User: The target is an orphan protein: MNIQKALAQFITFGSEKDEAIAVIVSAAAAKQPLFTLSTSIMLNVFERCLHNEIALDDLELWANVIEARDDIDCAECEGVIYALSNSEQMGELNHEKLAKLATLLQE
The starting binder is a nanobody: QVQLQESGGGLVQPGGSLRLSCAASGSLSGFHLVGWYRQDPGKGRELVALINSSGRTLYAGSVKGRFTISRDNAKNTVYLEMSSLKPEDTAVYYCNARAFDGSGRRLKFWGQGTQVTVSS

Here is the predicted structure of the unmutated complex.
């Protein structure tokens, strides 16, 4: 699995996300972003969480990994990534908070 | 200001077990993400395991089912329990801790590493 497919699999909660982690962290950091976490991708992930297709409890760790990777461009979602990454400062995530974050992304 | 010190590495036969420890000089409870990485000479550091402040974990596929990460915030220590070790697990293992400062900027701390060698 190449690094671009690995990033896509992990960020979109693809079926090969566990295999993708080993590829992502073994690769040398690129000089520029290899993947953009867009608002549309983030909203799709939230929709799948709200329909219980993605476990809500997985979002914090997912955001932690994204935040730790320098070649993922998350500028469109930076405030949401901070909020998801930092449960001690922001409180535990629930469906109500997720819906509020989705609304902020659309503003 | 925070220092991380790994210990517990060494030489072990295939199929063996080791427990790595990472002692933090400051409070570990302030770190939203702590983990173990490993590195072969001439390559980048690869993720082995992560544990967040809520206790949720993530493992590289190559170690899942064989390695267990845990954190003890009272002792300011992170552990990596390794079992069913393979020659492919030979590497320098590094502890990593991440936090946000008061302005939301990302902070990252690395230990100096501990060698794990799996050889007959």

Where do they meet?

Reply: On a largely helical, acidic surface. Numbering sequentially along each chain, the binder's CDR loops reach target D57, E60, N64, E67 and E88, while binder L47 and L58 cover nonpolar target residues I21, V25 and L61. All structures and binding outcomes here are computational estimates, not measurements.

User: Binder H32 in CDR1 hydrogen-bonds to target E67. In CDR3, R98 rests on target A68 and R106 forms a salt bridge with E67. How should H32N/R98V/R106H rank against the parent, meaning the best design so far?

Reply: Below it in predicted binding, with no reliable pose. Losing positive charge beside an acidic surface may hurt, but the swaps cannot be judged separately.

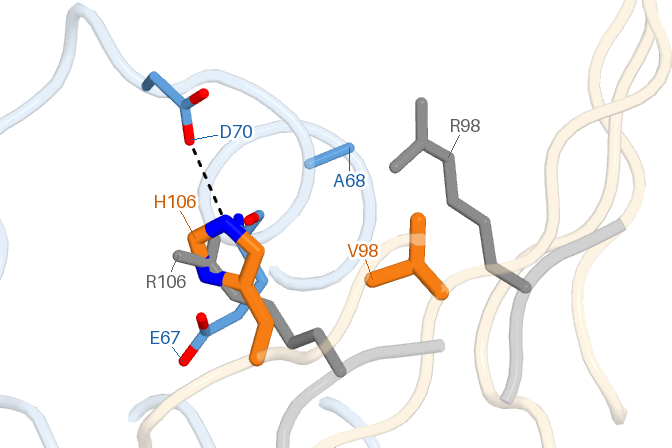
R106H and R98V near target E67, A68 and D70, with old side chains gray, new ones orange and target residues blue. These views use one predicted model apiece and draw its polar contacts as dashes; only those that persist from model to model count as bonds in the text.

User: Binder S29 in CDR1 grazes target E88. In CDR2, S54 hydrogen-bonds to target E60 and S87, and R56 contacts D57 and D58. Is it true that S29T/S54K/R56G would impair recognition?

Reply: No, predicted recognition stays about steady, and the parent is kept. T29 still grazes E88 and G56 loses the arginine's contacts, but K54 forms salt bridges with target E60 and E92. One positive charge may stand in for the other.

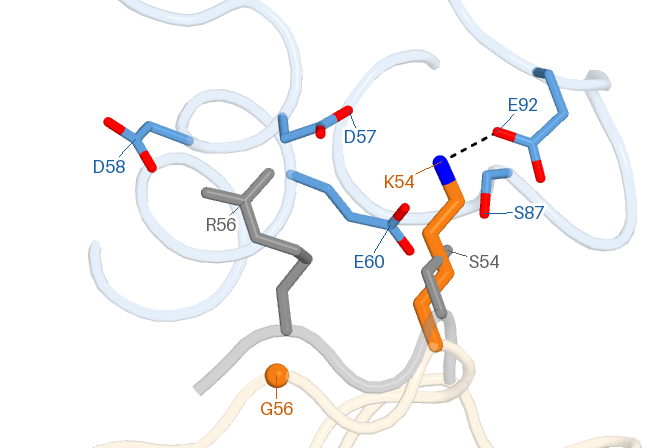
S54K and R56G near target D57, D58, E60, S87 and E92.

User: What does H32R alone, replacing the histidine bonded to target E67, do to binding?

Reply: It is predicted to weaken it. Arginine seems suited to an acidic neighbor, but no dependable pose emerges to explain the result.

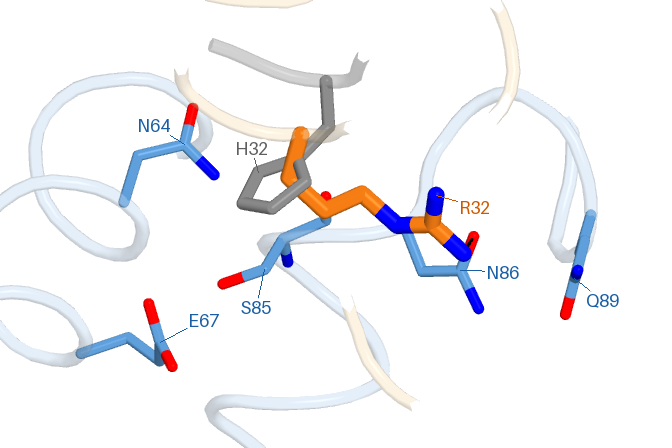
H32R near target N64, E67, S85 and N86.

User: If the step is R98F, replacing the arginine on target A68, what would you anticipate?

Reply: A decline in modelled binding. The binder's placement is uncertain, so the cause is too.

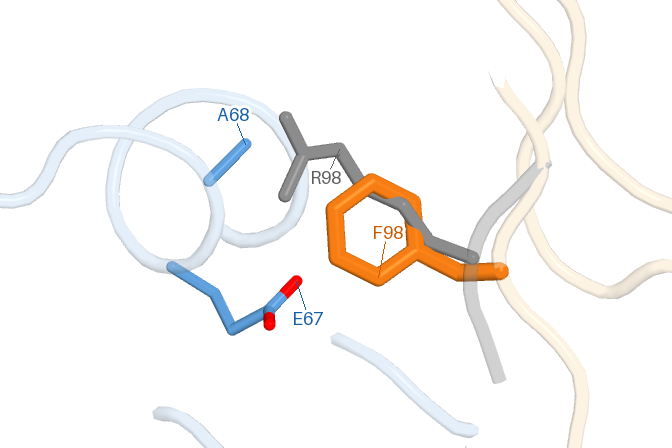
R98F overlaid on the parent's pose, beside target E67 and A68.

User: Binder F100 in CDR3 lies against target Y82, S85 and N86. With those last two swaps included, where does H32R/R98F/F100L rank?

Reply: Above the parent in the predictions, so it becomes the new parent. The pose shifts: R32 forms a salt bridge with target E67 and a hydrogen bond with S85, F98 covers E67 and A68, and L100 only brushes E67. Two swaps that hurt singly are part of a gain here, perhaps because the shifted pose accommodates them.

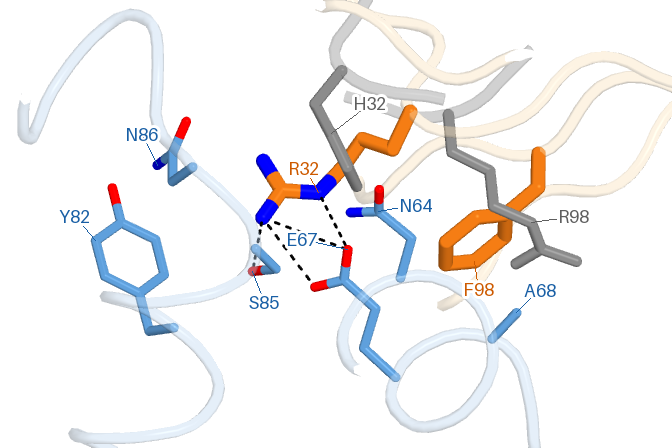
H32R and R98F near target E67, A68, S85 and N86.

User: Binder R56 now holds target D57 by a salt bridge and a backbone hydrogen bond. R56T would impair recognition: true?

Reply: True, as computed, and no clear pose remains. Short, neutral threonine probably cannot replace the charge pairing, and this time there is no K54 to compensate.

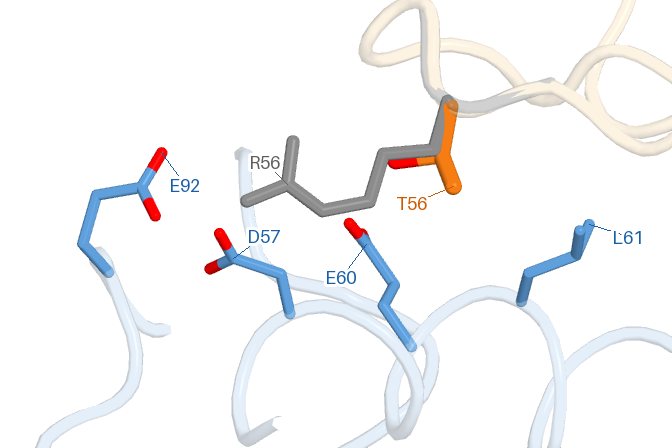
R56T overlaid on the parent's pose, near target D57, E60 and E92.

User: Binder F98 sits against target E67 and A68. What does F98Y do?

Reply: It weakens predicted binding. Tyrosine keeps that packing and adds a hydrogen bond to E67, so the contacts don't explain the loss.

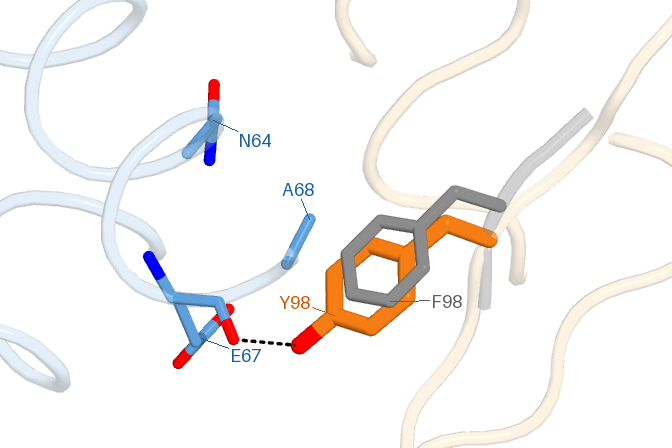
F98Y beside target N64, E67 and A68.

User: Binder S53 in CDR2 skims target E88, and L100 skims E67. Binder R106 bonds to E67's backbone, lies along A68 to D70 and pairs with D70's charge. What would you expect from S53R/L100F/R106K?

Reply: A predicted improvement, and all three carry forward. R53 gains a salt bridge to target E88, and F100 leans on E67. K106 keeps the D70 pairing and bonds to the backbones of target E67 and R69. Better charge matching and packing may both contribute.

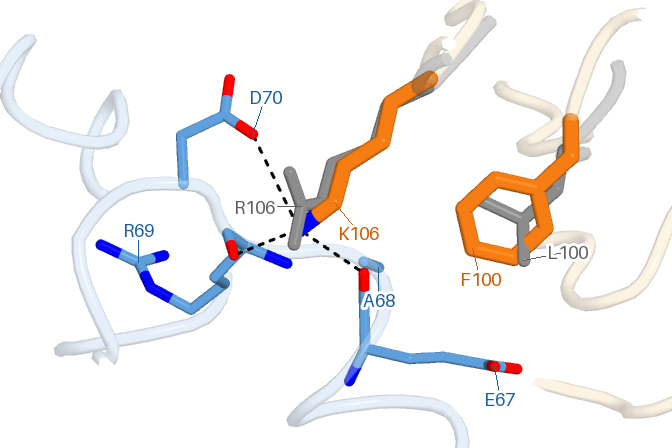
R106K and L100F beside target E67, A68, R69 and D70.

User: Binder L58 in CDR2 touches target I21 and L61. How does L58F rank against the parent?

Reply: Far above it in predicted binding, making this the parent. F58 lies against target D18 and I21, while binder L47 gains contact with A22 and binder L50 with I21. The broad ring probably seats this mostly nonpolar patch better, outweighing a lost hydrogen bond from binder K108 to target A68's backbone.

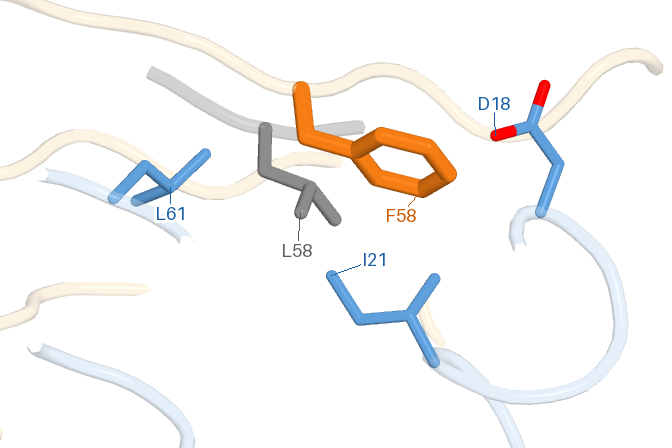
L58F among target D18, I21 and L61.

User: Binder R53 pairs with target E88, R56 pairs with D57 and E92, and F98 covers E67 and A68. Would R53S/R56L/F98R impair recognition?

Reply: Yes, severely in the prediction, which yields no trustworthy pose. Removing salt bridges and aromatic packing together is a plausible cause.

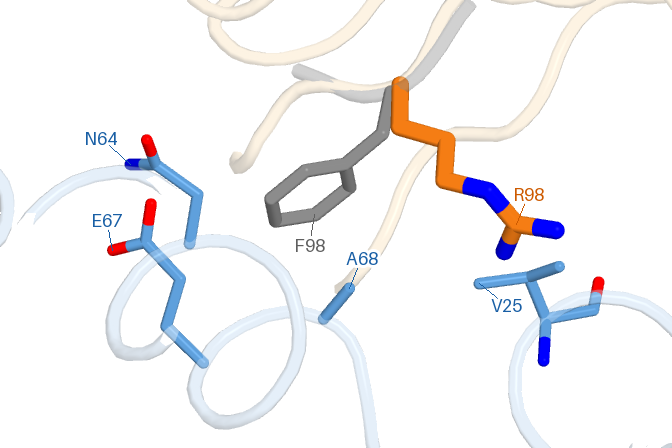
F98R overlaid on the parent's pose, near target V25, N64, E67 and A68.

User: Binder N52 in CDR2 touches target L61 and hydrogen-bonds to N64. What does N52D/R53K/R56S do, changing it along with those two salt-bridging arginines?

Reply: It greatly weakens computed binding. K53 still pairs with target E88 and D52 still bonds to N64, but D52 puts a negative charge beside target E60, and S56 makes no salt bridges. Repulsion and lost attraction likely add up.

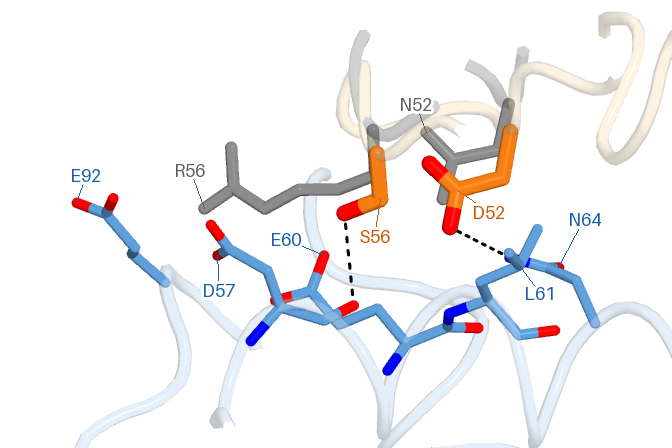
N52D and R56S near target D57, E60, N64 and E92.

User: Binder R32 engages target E67, S85 and N86, F58 meets D18 and I21, and K108 in CDR3 just reaches A68. What do you anticipate for R32H/F58I/K108M?

Reply: A large predicted decline. H32 makes only glancing contacts, I58 touches target I21 and L61, and M108 has no consistent partner. Binder L50 also leaves I21. Losing both the arginine's polar network and the ring's packing may account for it.

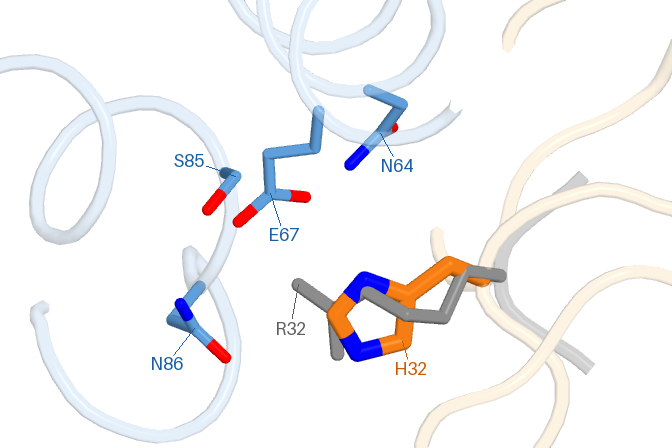
R32H near target N64, E67, S85 and N86.

User: Binder L33 in CDR1 rests on target N64 and V65, F98 on E67 and A68, and F100 on E67. Where does L33I/F98L/F100W rank?

Reply: Far below the parent, as modelled. I33 keeps its partners and W100 reaches E67 and A68, but L98 retains only A68. Binder R32 and K106 also lose bonds to the target backbone, suggesting that reshaping this cluster disturbs its neighbors.

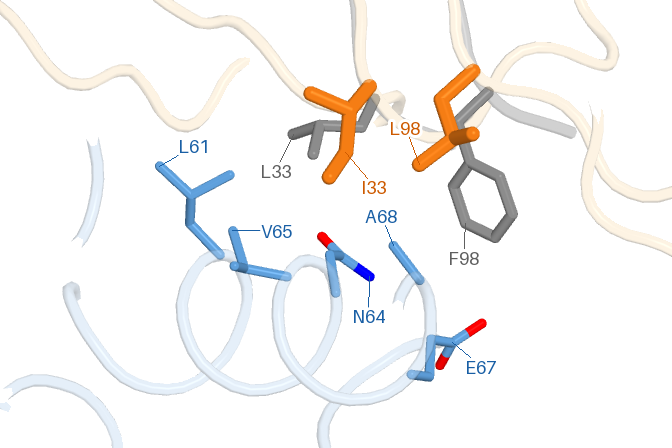
L33I and F98L beside target N64, V65, E67 and A68.

User: Binder L50 in CDR2 contacts target I21. Is it true that L50V would impair recognition?

Reply: True, by prediction. V50 touches target L61 instead, and new hydrogen bonds appear elsewhere. Valine may be too short to reach I21, though the contacts alone don't settle the cause.

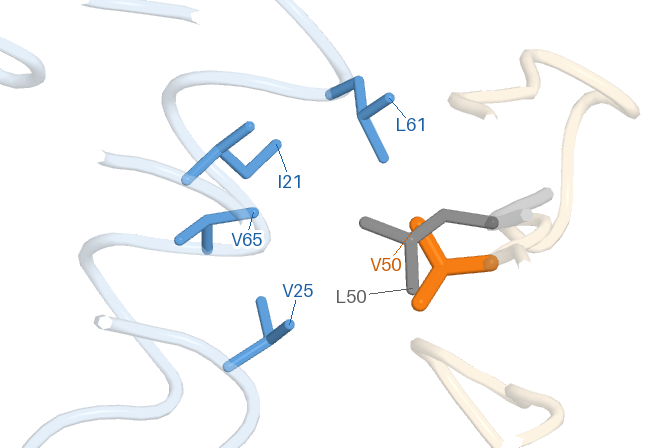
L50V among target I21, V25, L61 and V65.

User: What does R56K do, given that arginine's salt bridges to target D57 and E92?

Reply: Nothing notable; predicted binding holds steady and the parent stays. K56 lies against D57 and pairs with target E60. Positive charge seems to matter more here than the particular acidic partner.

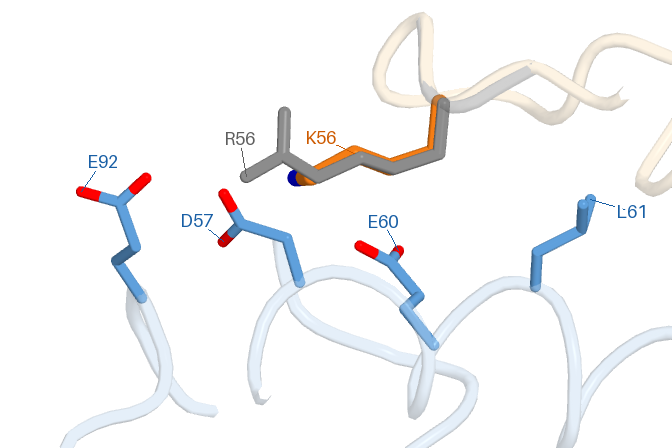
R56K near target D57, E60 and E92.

User: If the step is N52R, replacing the asparagine against target L61 and N64, what would you expect?

Reply: A steep decline in computed binding, without a credible pose. Arginine is probably too large for this spot against the helix, despite the acids nearby.

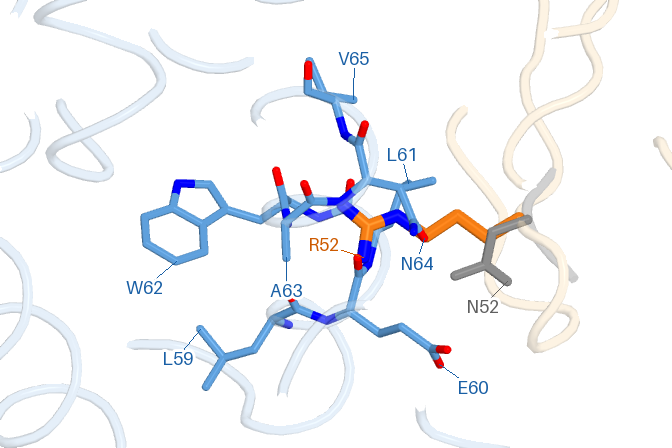
N52R overlaid on the parent's pose, beside target E60, L61 and N64.

User: Binder N52 bonds to target N64, T57 in CDR2 grazes L61, and F100 leans on E67. How does N52L/T57Q/F100L rank?

Reply: Far below the parent in predicted binding. L52 touches target E60, L61 and N64 without the hydrogen bond, Q57 finds no stable contact, and L100 scarcely reaches E67. Binder R32 and L33 lose contacts too. This fits a need for a small, neutral, polar residue at 52, though the step doesn't isolate it.

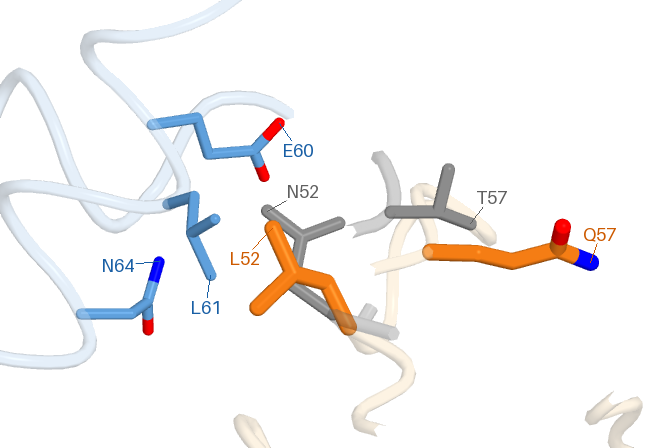
N52L and T57Q near target E60, L61 and N64.

User: Which design comes out best overall?

Reply: H32R/S53R/L58F/R98F/R106K, which has a confidently modelled interface and is predicted to bind far better than the start: QVQLQESGGGLVQPGGSLRLSCAASGSLSGFRLVGWYRQDPGKGRELVALINRSGRTFYAGSVKGRFTISRDNAKNTVYLEMSSLKPEDTAVYYCNAFAFDGSGRKLKFWGQGTQVTVSS

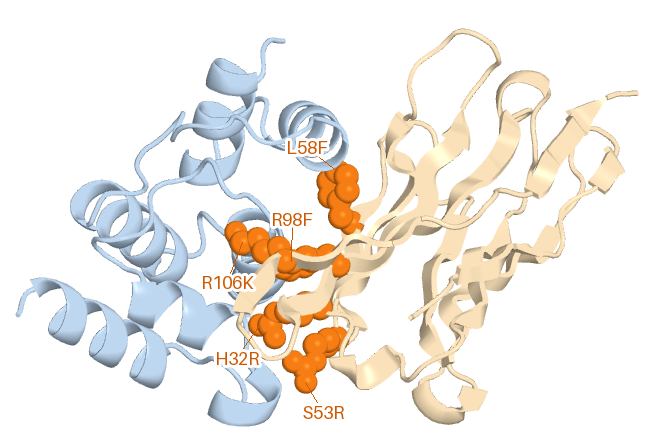
The whole complex, with the target pale blue, the binder pale orange and side chains changed from the start as orange spheres.

User: What does this target want from a binder?

Reply: The predictions favor well-placed positive charges: binder R32 at target E67, R53 at E88, K106 at D70, and arginine or lysine at 56 near D57, E60 and E92. Support for the first three comes only from combined swaps, and R32 depends on its context.

They also favor nonpolar packing. Binder F58, the clearest single gain, joins L47 and L50 around target I21, while binder F98 and F100 cover the E67 and A68 region. Between these patches, binder N52 hydrogen-bonds to target N64.

They argue against bulk or negative charge at binder position 52, shortening L50, tyrosine at 98, and removing the charge at 56 without a replacement nearby.